The target was a bacterial xylose isomerase domain-containing protein.

Target sequence: MLENLNEAVDHPKTPFAKAEDTLALVSSVNRPALKLNLDLYHAQIGEGNLIELCRRALPYIGEIQVADVPGRMEPGTGEINYKAIARALKDMGYRGTIGMEAWASGDDETALARFSDAFTV

Starting nanobody, numbered sequentially along the chain: DVQLVESGGGLVQPGGSLRLSCAASGFTFSNYNMGWFRQAPGKEREFIGAIGPNPLLQFYAISEKGRFTISRDNSKNTLYLQMNSLRPEDTAVYYCAKFPSPPGERKPKTSYWGQGTLVTVSS

This is the structural model for those sequences.
Amino acid sequence: MLENLNEAVDHPKTPFAKAEDTLALVSSVNRPALKLNLDLYHAQIGEGNLIELCRRALPYIGEIQVADVPGRMEPGTGEINYKAIARALKDMGYRGTIGMEAWASGDDETALARFSDAFTV
Amino acid sequence: DVQLVESGGGLVQPGGSLRLSCAASGFTFSNYNMGWFRQAPGKEREFIGAIGPNPLLQFYAISEKGRFTISRDNSKNTLYLQMNSLRPEDTAVYYCAKFPSPPGERKPKTSYWGQGTLVTVSS
Repeated sequence: MLENLNEAVDHPKTPFAKAEDTLALVSSVNRPALKLNLDLYHAQIGEGNLIELCRRALPYIGEIQVADVPGRMEPGTGEINYKAIARALKDMGYRGTIGMEAWASGDDETALARFSDAFTV
Repeated sequence: DVQLVESGGGLVQPGGSLRLSCAASGFTFSNYNMGWFRQAPGKEREFIGAIGPNPLLQFYAISEKGRFTISRDNSKNTLYLQMNSLRPEDTAVYYCAKFPSPPGERKPKTSYWGQGTLVTVSS
């Protein structure tokens, strides 16, 4: 279950842990049942360089979570170039879930449409 | 005519799990964003999450903290909501909703809704 893997990864967390630190833990354990929940919203705030992070993390990603920065709203409301990220994920062969955990900047329907558009490449 | 019929609600104890289903008809289900909302007594309807025509694209309200999972089976025209670690505050009527497909900004905000299915979380 992907949910159980995400909970297992979250157990050893520290506040403000960088995605690189979580990746180091998950990769050192290197078990099929232990996968990274890669959150690009937090990674942008803490470290940036998101496409390279995705590439390095690719073998260990269970799920990718997205929201824009600042404000934690849908793609297109902030500074992250999600169209470029979406293309890079497709090119590197990512076939997993992309989940948005965000506030809608307006109504939920518009936020969903903008999210879907950003990840249709 | 769009029809959405929710089922699977019921009485469950705190910490329990429940899986809701929504049978859809009257439109090409696989082309549309679909979502779940809920409404507790005396409160406004609350967004839970949505799932795109590509079922790998999922949107969840911040408040849910990974307890709920949306999925769909396009071959059965069915939307699902898996709810885990249920709490008394999850007691509500749960509604399935059809969103306009992208680009949906020209359509009214009011989506098509089902009749709802009641979930009661109580000891």

All structures and binding outcomes described here were computed predictions rather than measurements.

## Variant 1

For N33->Y, predicted binding moved sharply downward from the starting design. In the binder's CDR1 loop, N33 had rested against L112 on a target helix. With the much larger tyrosine, the nanobody could not be placed reliably, leaving no contacts to explain the loss.

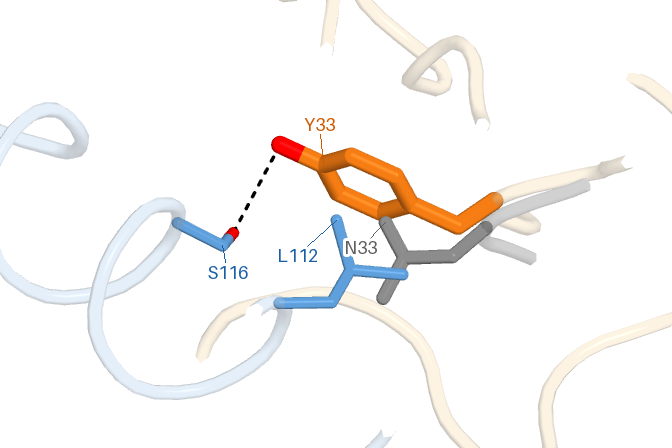
N33->Y near target L112 and S116, with the old side chain gray, the new one orange and target residues blue. Each close-up shows one of several predicted models, with close polar atoms joined by dashes; the discussion ignores those that don't recur across predictions.

## Variant 2

Under N33->Y/F99->Y, the modelled interface became stronger, and this variant became the running best. Y33 kept the contact with target L112 and added packing and a hydrogen bond to S116. In CDR3, Y99 still lay against target E109 and L112 and gained a hydrogen bond to D108. Only its hydroxyl distinguished this design from variant 1, suggesting that Y33 depended on it.

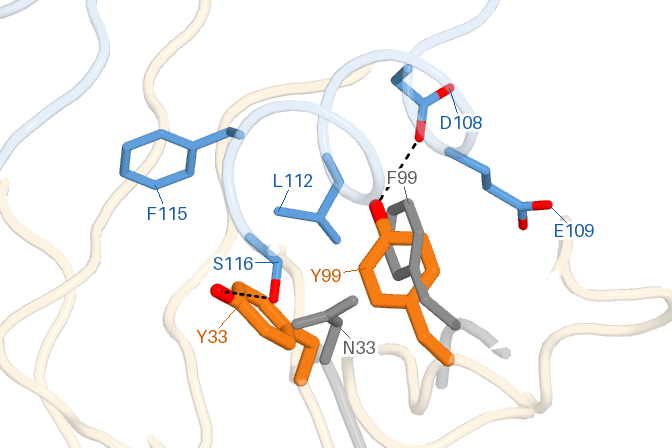
N33->Y/F99->Y with target D108, E109, L112 and S116.

## Variant 3

The L56->I/Y99->F variant was predicted to bind far worse than the running best and had no dependable pose. In CDR2, L56 had touched target G96 and T97 and formed a backbone hydrogen bond with I98. Restoring F99 recreated the unfavorable pairing of variant 1, so isoleucine was not necessarily responsible.

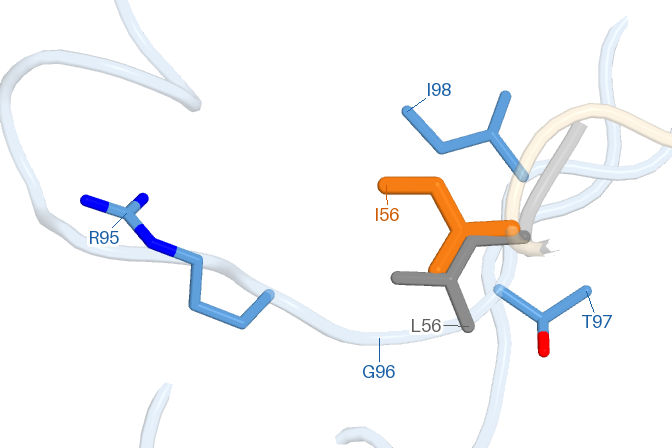
L56->I beside target G96, T97 and I98.

## Variant 4

The A50->S/F59->K variant was, by prediction, a much worse binder than the running best, with no settled placement. Both CDR2 residues had contacted target L112, and F59 also met M100, D108 and A111. Burying a hydroxyl and a charge against this largely nonpolar patch was probably costly.

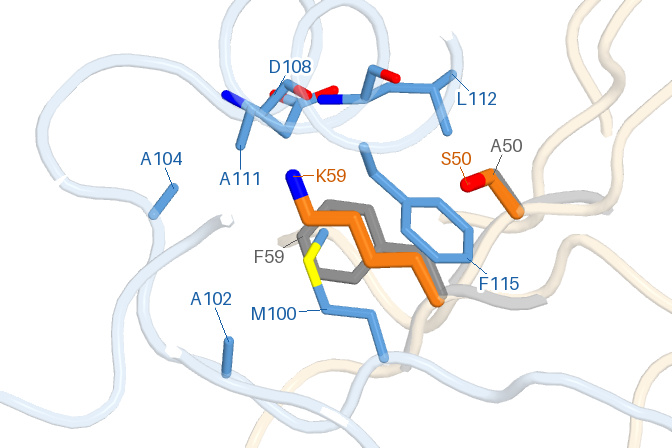
A50->S/F59->K laid onto the earlier pose, near target M100, A111 and L112.

## Variant 5

A50->V/Y99->Q was predicted to weaken binding greatly, and no credible complex emerged. Valine may have crowded the spot where A50 met target L112, while glutamine lacked the ring that Y99 had laid against target E109 and L112. The two effects could not be separated.

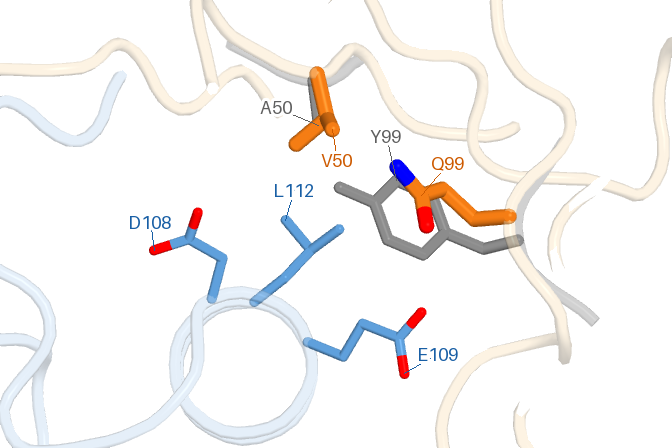
A50->V/Y99->Q with target D108, E109 and L112.

## Variant 6

Introduced into the running best, G52->L/P108->V produced a gain in predicted binding, and both mutations were carried forward. G52 in CDR2 had made no lasting contact, whereas leucine reached F115 and S116 on the target helix. Binder position 108, in CDR3, had no steady contact before or after. Added hydrophobic packing was a plausible cause, although neither mutation was tested alone.

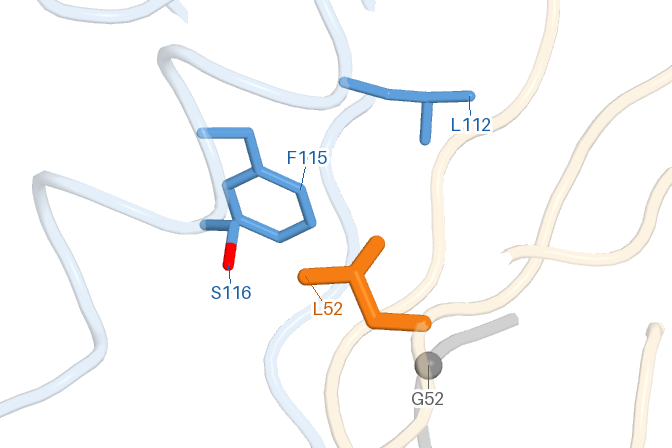
G52->L beside target L112, F115 and S116.

## Variant 7

For Y99->F/P100->R, the direction of predicted binding was steeply downward, and the pose became uncertain. Phenylalanine lacked the hydroxyl for Y99's hydrogen bond to target D108, and arginine replaced a CDR3 proline that had rested on target E109. Any attraction between arginine and these acidic residues was apparently insufficient.

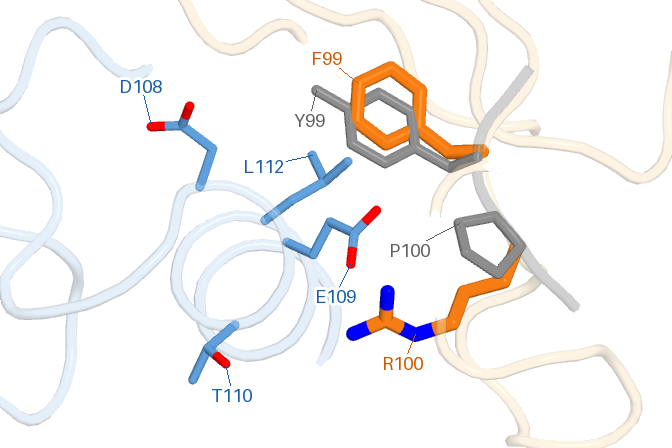
Y99->F/P100->R near target D108, E109 and L112.

## Variant 8

Under A50->L/L52->I, the computed interface became much weaker, with no reliable arrangement of the partners. Leucine may have been too bulky where A50 met target L112. Isoleucine, which branches closer to the backbone, may also have failed to reproduce L52's fit against target F115 and S116.

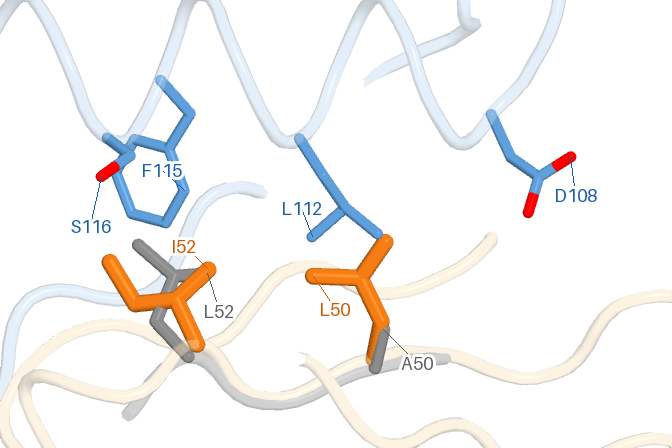
A50->L/L52->I superimposed on the earlier pose, with target L112, F115 and S116.

## Variant 9

The F59->Y/Y99->K variant was expected to bind far worse. Y59 retained most of phenylalanine's contacts, exchanging target A102 for F115. K99 formed salt bridges with target D108 and E109 but gave up tyrosine's packing against D108 and L112. Either that lost packing or the new hydroxyl at binder position 59 could have outweighed the charge pairing.

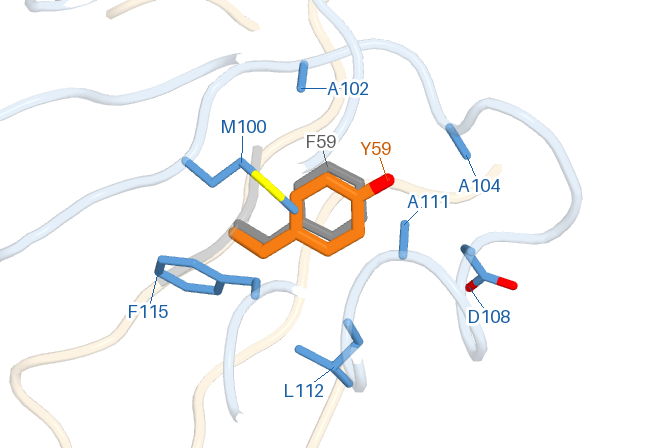
F59->Y among target M100, D108, A111, L112 and F115.

## Variant 10

The S101->V variant was modelled as a worse binder than the running best. Neither serine nor valine at this CDR3 position touched the target consistently, so the contacts did not explain the decline. An effect on loop shape was one possibility.

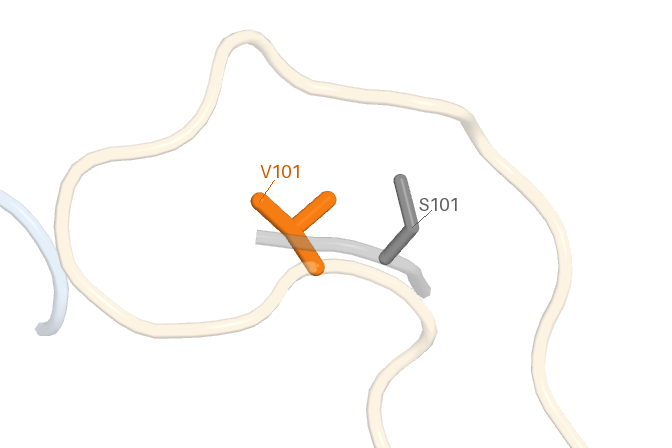
S101->V, with no target residue close enough to be drawn.

## Variant 11

L52->H/Y99->R was predicted to weaken binding severely and gave no trustworthy pose. Histidine put a polar ring where L52 had covered target F115 and S116. Arginine offered a charge complementary to target D108 and E109, but probably replaced Y99's aromatic contact with target L112 poorly.

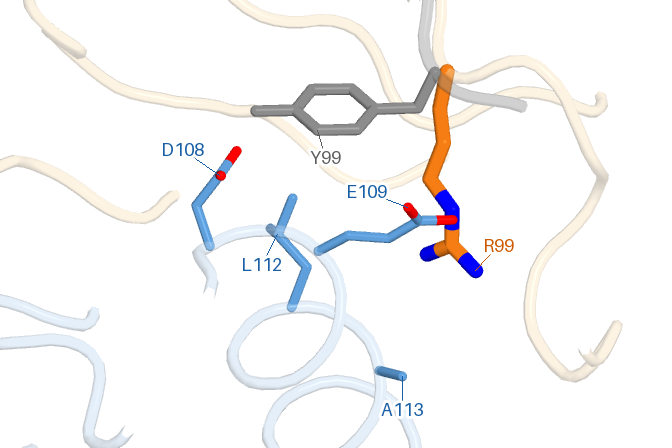
Y99->R laid onto the earlier pose, near target D108, E109 and L112.

## Variant 12

Introduced into the running best, L57->Y/Q58->N produced a large loss in predicted binding and left the complex unresolved. In CDR2, L57 had nestled among target I98, F115 and F119, a hydrophobic cluster that may not have accommodated tyrosine. Q58 had paired with target I98 and M100 through backbone hydrogen bonds, so any effect of asparagine on that pairing was presumably indirect.

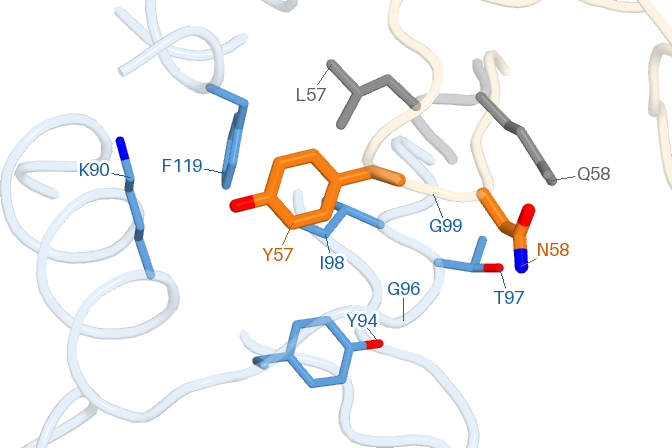
L57->Y/Q58->N overlaid on the earlier pose, with target T97, I98, G99 and F119.

## Variant 13

For F59->L, computed binding fell steeply, and no convincing pose remained. F59 had spanned target M100, A102, D108, A111 and L112, bridging strand and helix. Because leucine is also nonpolar, this single mutation suggested that the ring's size and flat shape mattered beyond hydrophobicity alone.

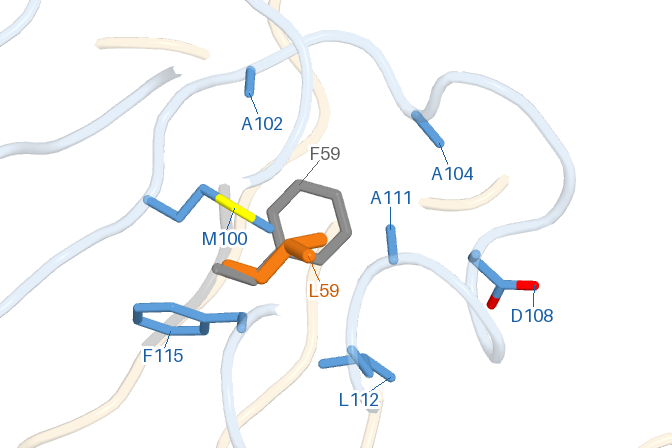
F59->L among target M100, A102, D108, A111 and L112.

## Variant 14

Under A50->V/L56->K, the predicted interface became far weaker and lost its defined placement. Lysine introduced a charge where L56 had lain over target G96 and T97, and valine again added bulk beside target L112. Every replacement of A50 had fared badly, though always alongside another mutation.

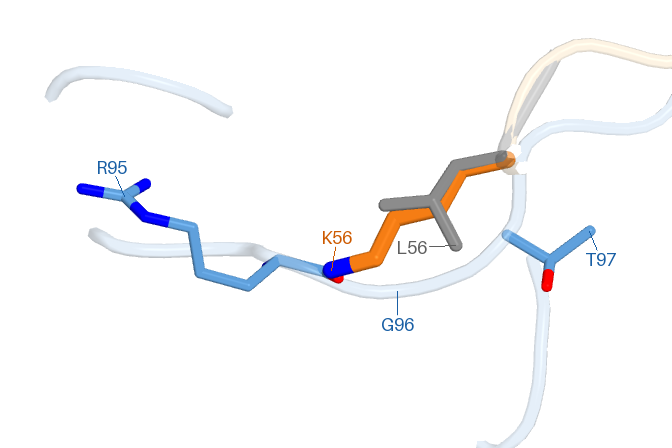
L56->K laid onto the earlier pose, beside target R95, G96 and T97.

## Variant 15

The Y99->K variant was predicted to bind the target far worse. Lysine again formed salt bridges with target D108 and E109, but tyrosine's packing against those residues and L112 disappeared. This mutation alone could therefore have accounted for variant 9. Exposed salt bridges often repay little of their desolvation cost, and here they seemed a poor substitute for the ring.

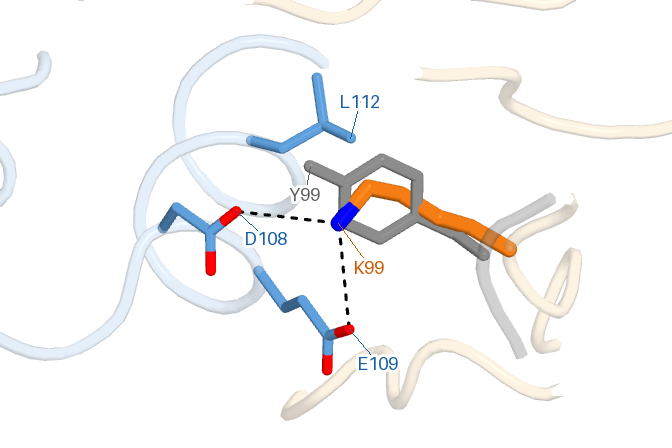
Y99->K with target D108, E109 and L112.

## Variant 16

The L52->P/L56->R variant was computed to be a much poorer binder than the running best and could not be positioned with confidence. Proline removed the leucine that met target F115 and S116 and may have distorted CDR2. Arginine, like lysine before it, placed a charge at the former contact with target G96 and T97.

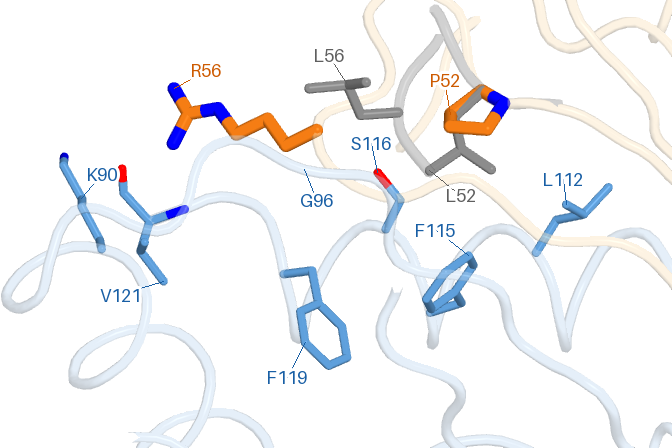
L52->P/L56->R superimposed on the earlier pose, near target G96, F115 and S116.

## Variant 17

P100->D was predicted to strengthen binding and was carried into the running best. Proline had leaned on target E109, whereas aspartate made no persistent contact. Elsewhere, binder T110 gained a hydrogen bond to E109, while binder Y99 stopped packing against it. The benefit of adding an acid near an acidic surface thus seemed indirect, perhaps arising from a rearrangement of CDR3.

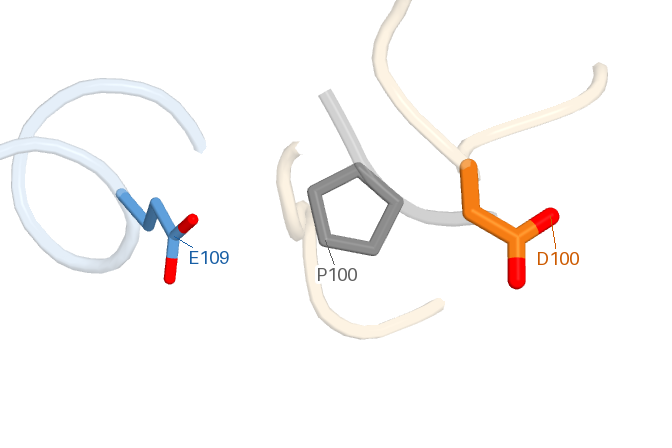
P100->D near target E109.

## Variant 18

Introduced into the running best, Q58->E/Y99->F produced a large loss in modelled binding, with no dependable pose. Glutamate added a charge where Q58's backbone had paired with target I98 and M100. Phenylalanine at binder position 99 again fared badly alongside Y33, although Y99's only steady target contact was now L112, so the contacts did not explain a need for its hydroxyl.

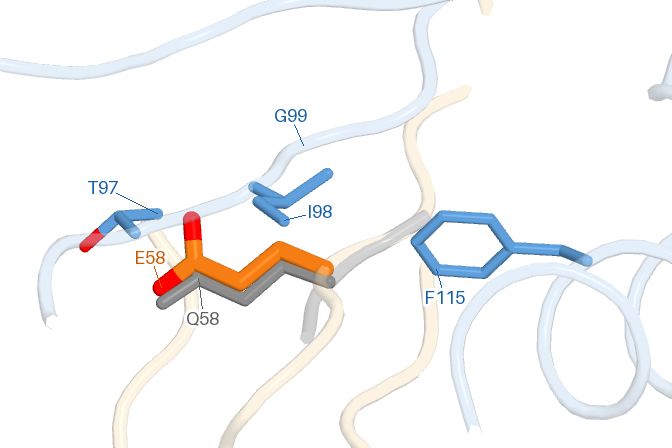
Q58->E overlaid on the earlier pose, with target T97, I98, G99 and F115.

## The resulting design

The best design overall was variant 17, carrying N33->Y/G52->L/F99->Y/P100->D/P108->V. Its interface was modelled with confidence, and it was predicted to bind far better than the starting nanobody.

Final sequence: DVQLVESGGGLVQPGGSLRLSCAASGFTFSNYYMGWFRQAPGKEREFIGAILPNPLLQFYAISEKGRFTISRDNSKNTLYLQMNSLRPEDTAVYYCAKYDSPPGERKVKTSYWGQGTLVTVSS

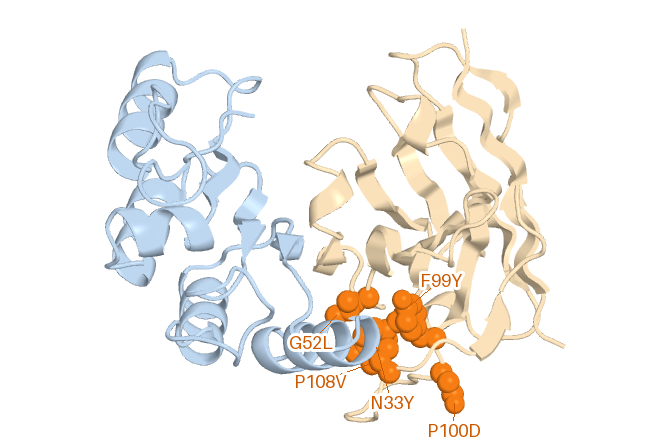
The final complex, with the target pale blue, the binder pale orange and side chains that differ from the start as orange spheres.

The predictions favored a binder that paired with the target's strand and covered the neighboring helix. Binder L56, Q58 and Y60 supplied backbone hydrogen bonds to target I98 and M100, while framework F47 met target D108 and framework I62 met target R72 and E101 through W103. The nonpolar surface around target L112, F115 and F119 was best served by leucines at binder positions 52 and 57, phenylalanine at 59 and, apparently, a small alanine at 50.

Tyrosines at binder positions 33 and 99 were favored together, both touching target L112, with Y33 also hydrogen bonding to S116. Aspartate was favored at binder position 100, in a loop whose K109 and T110 engaged target E109 and whose V108 reached target A113.

Single mutations argued against leucine at binder position 59, lysine at 99, valine at 101, and Y33 paired with F99. Double mutations argued, less decisively, against enlarging A50 or bringing polar and charged groups into the hydrophobic contacts. Even beside the target's acidic residues, the predictions favored aromatic packing over new salt bridges.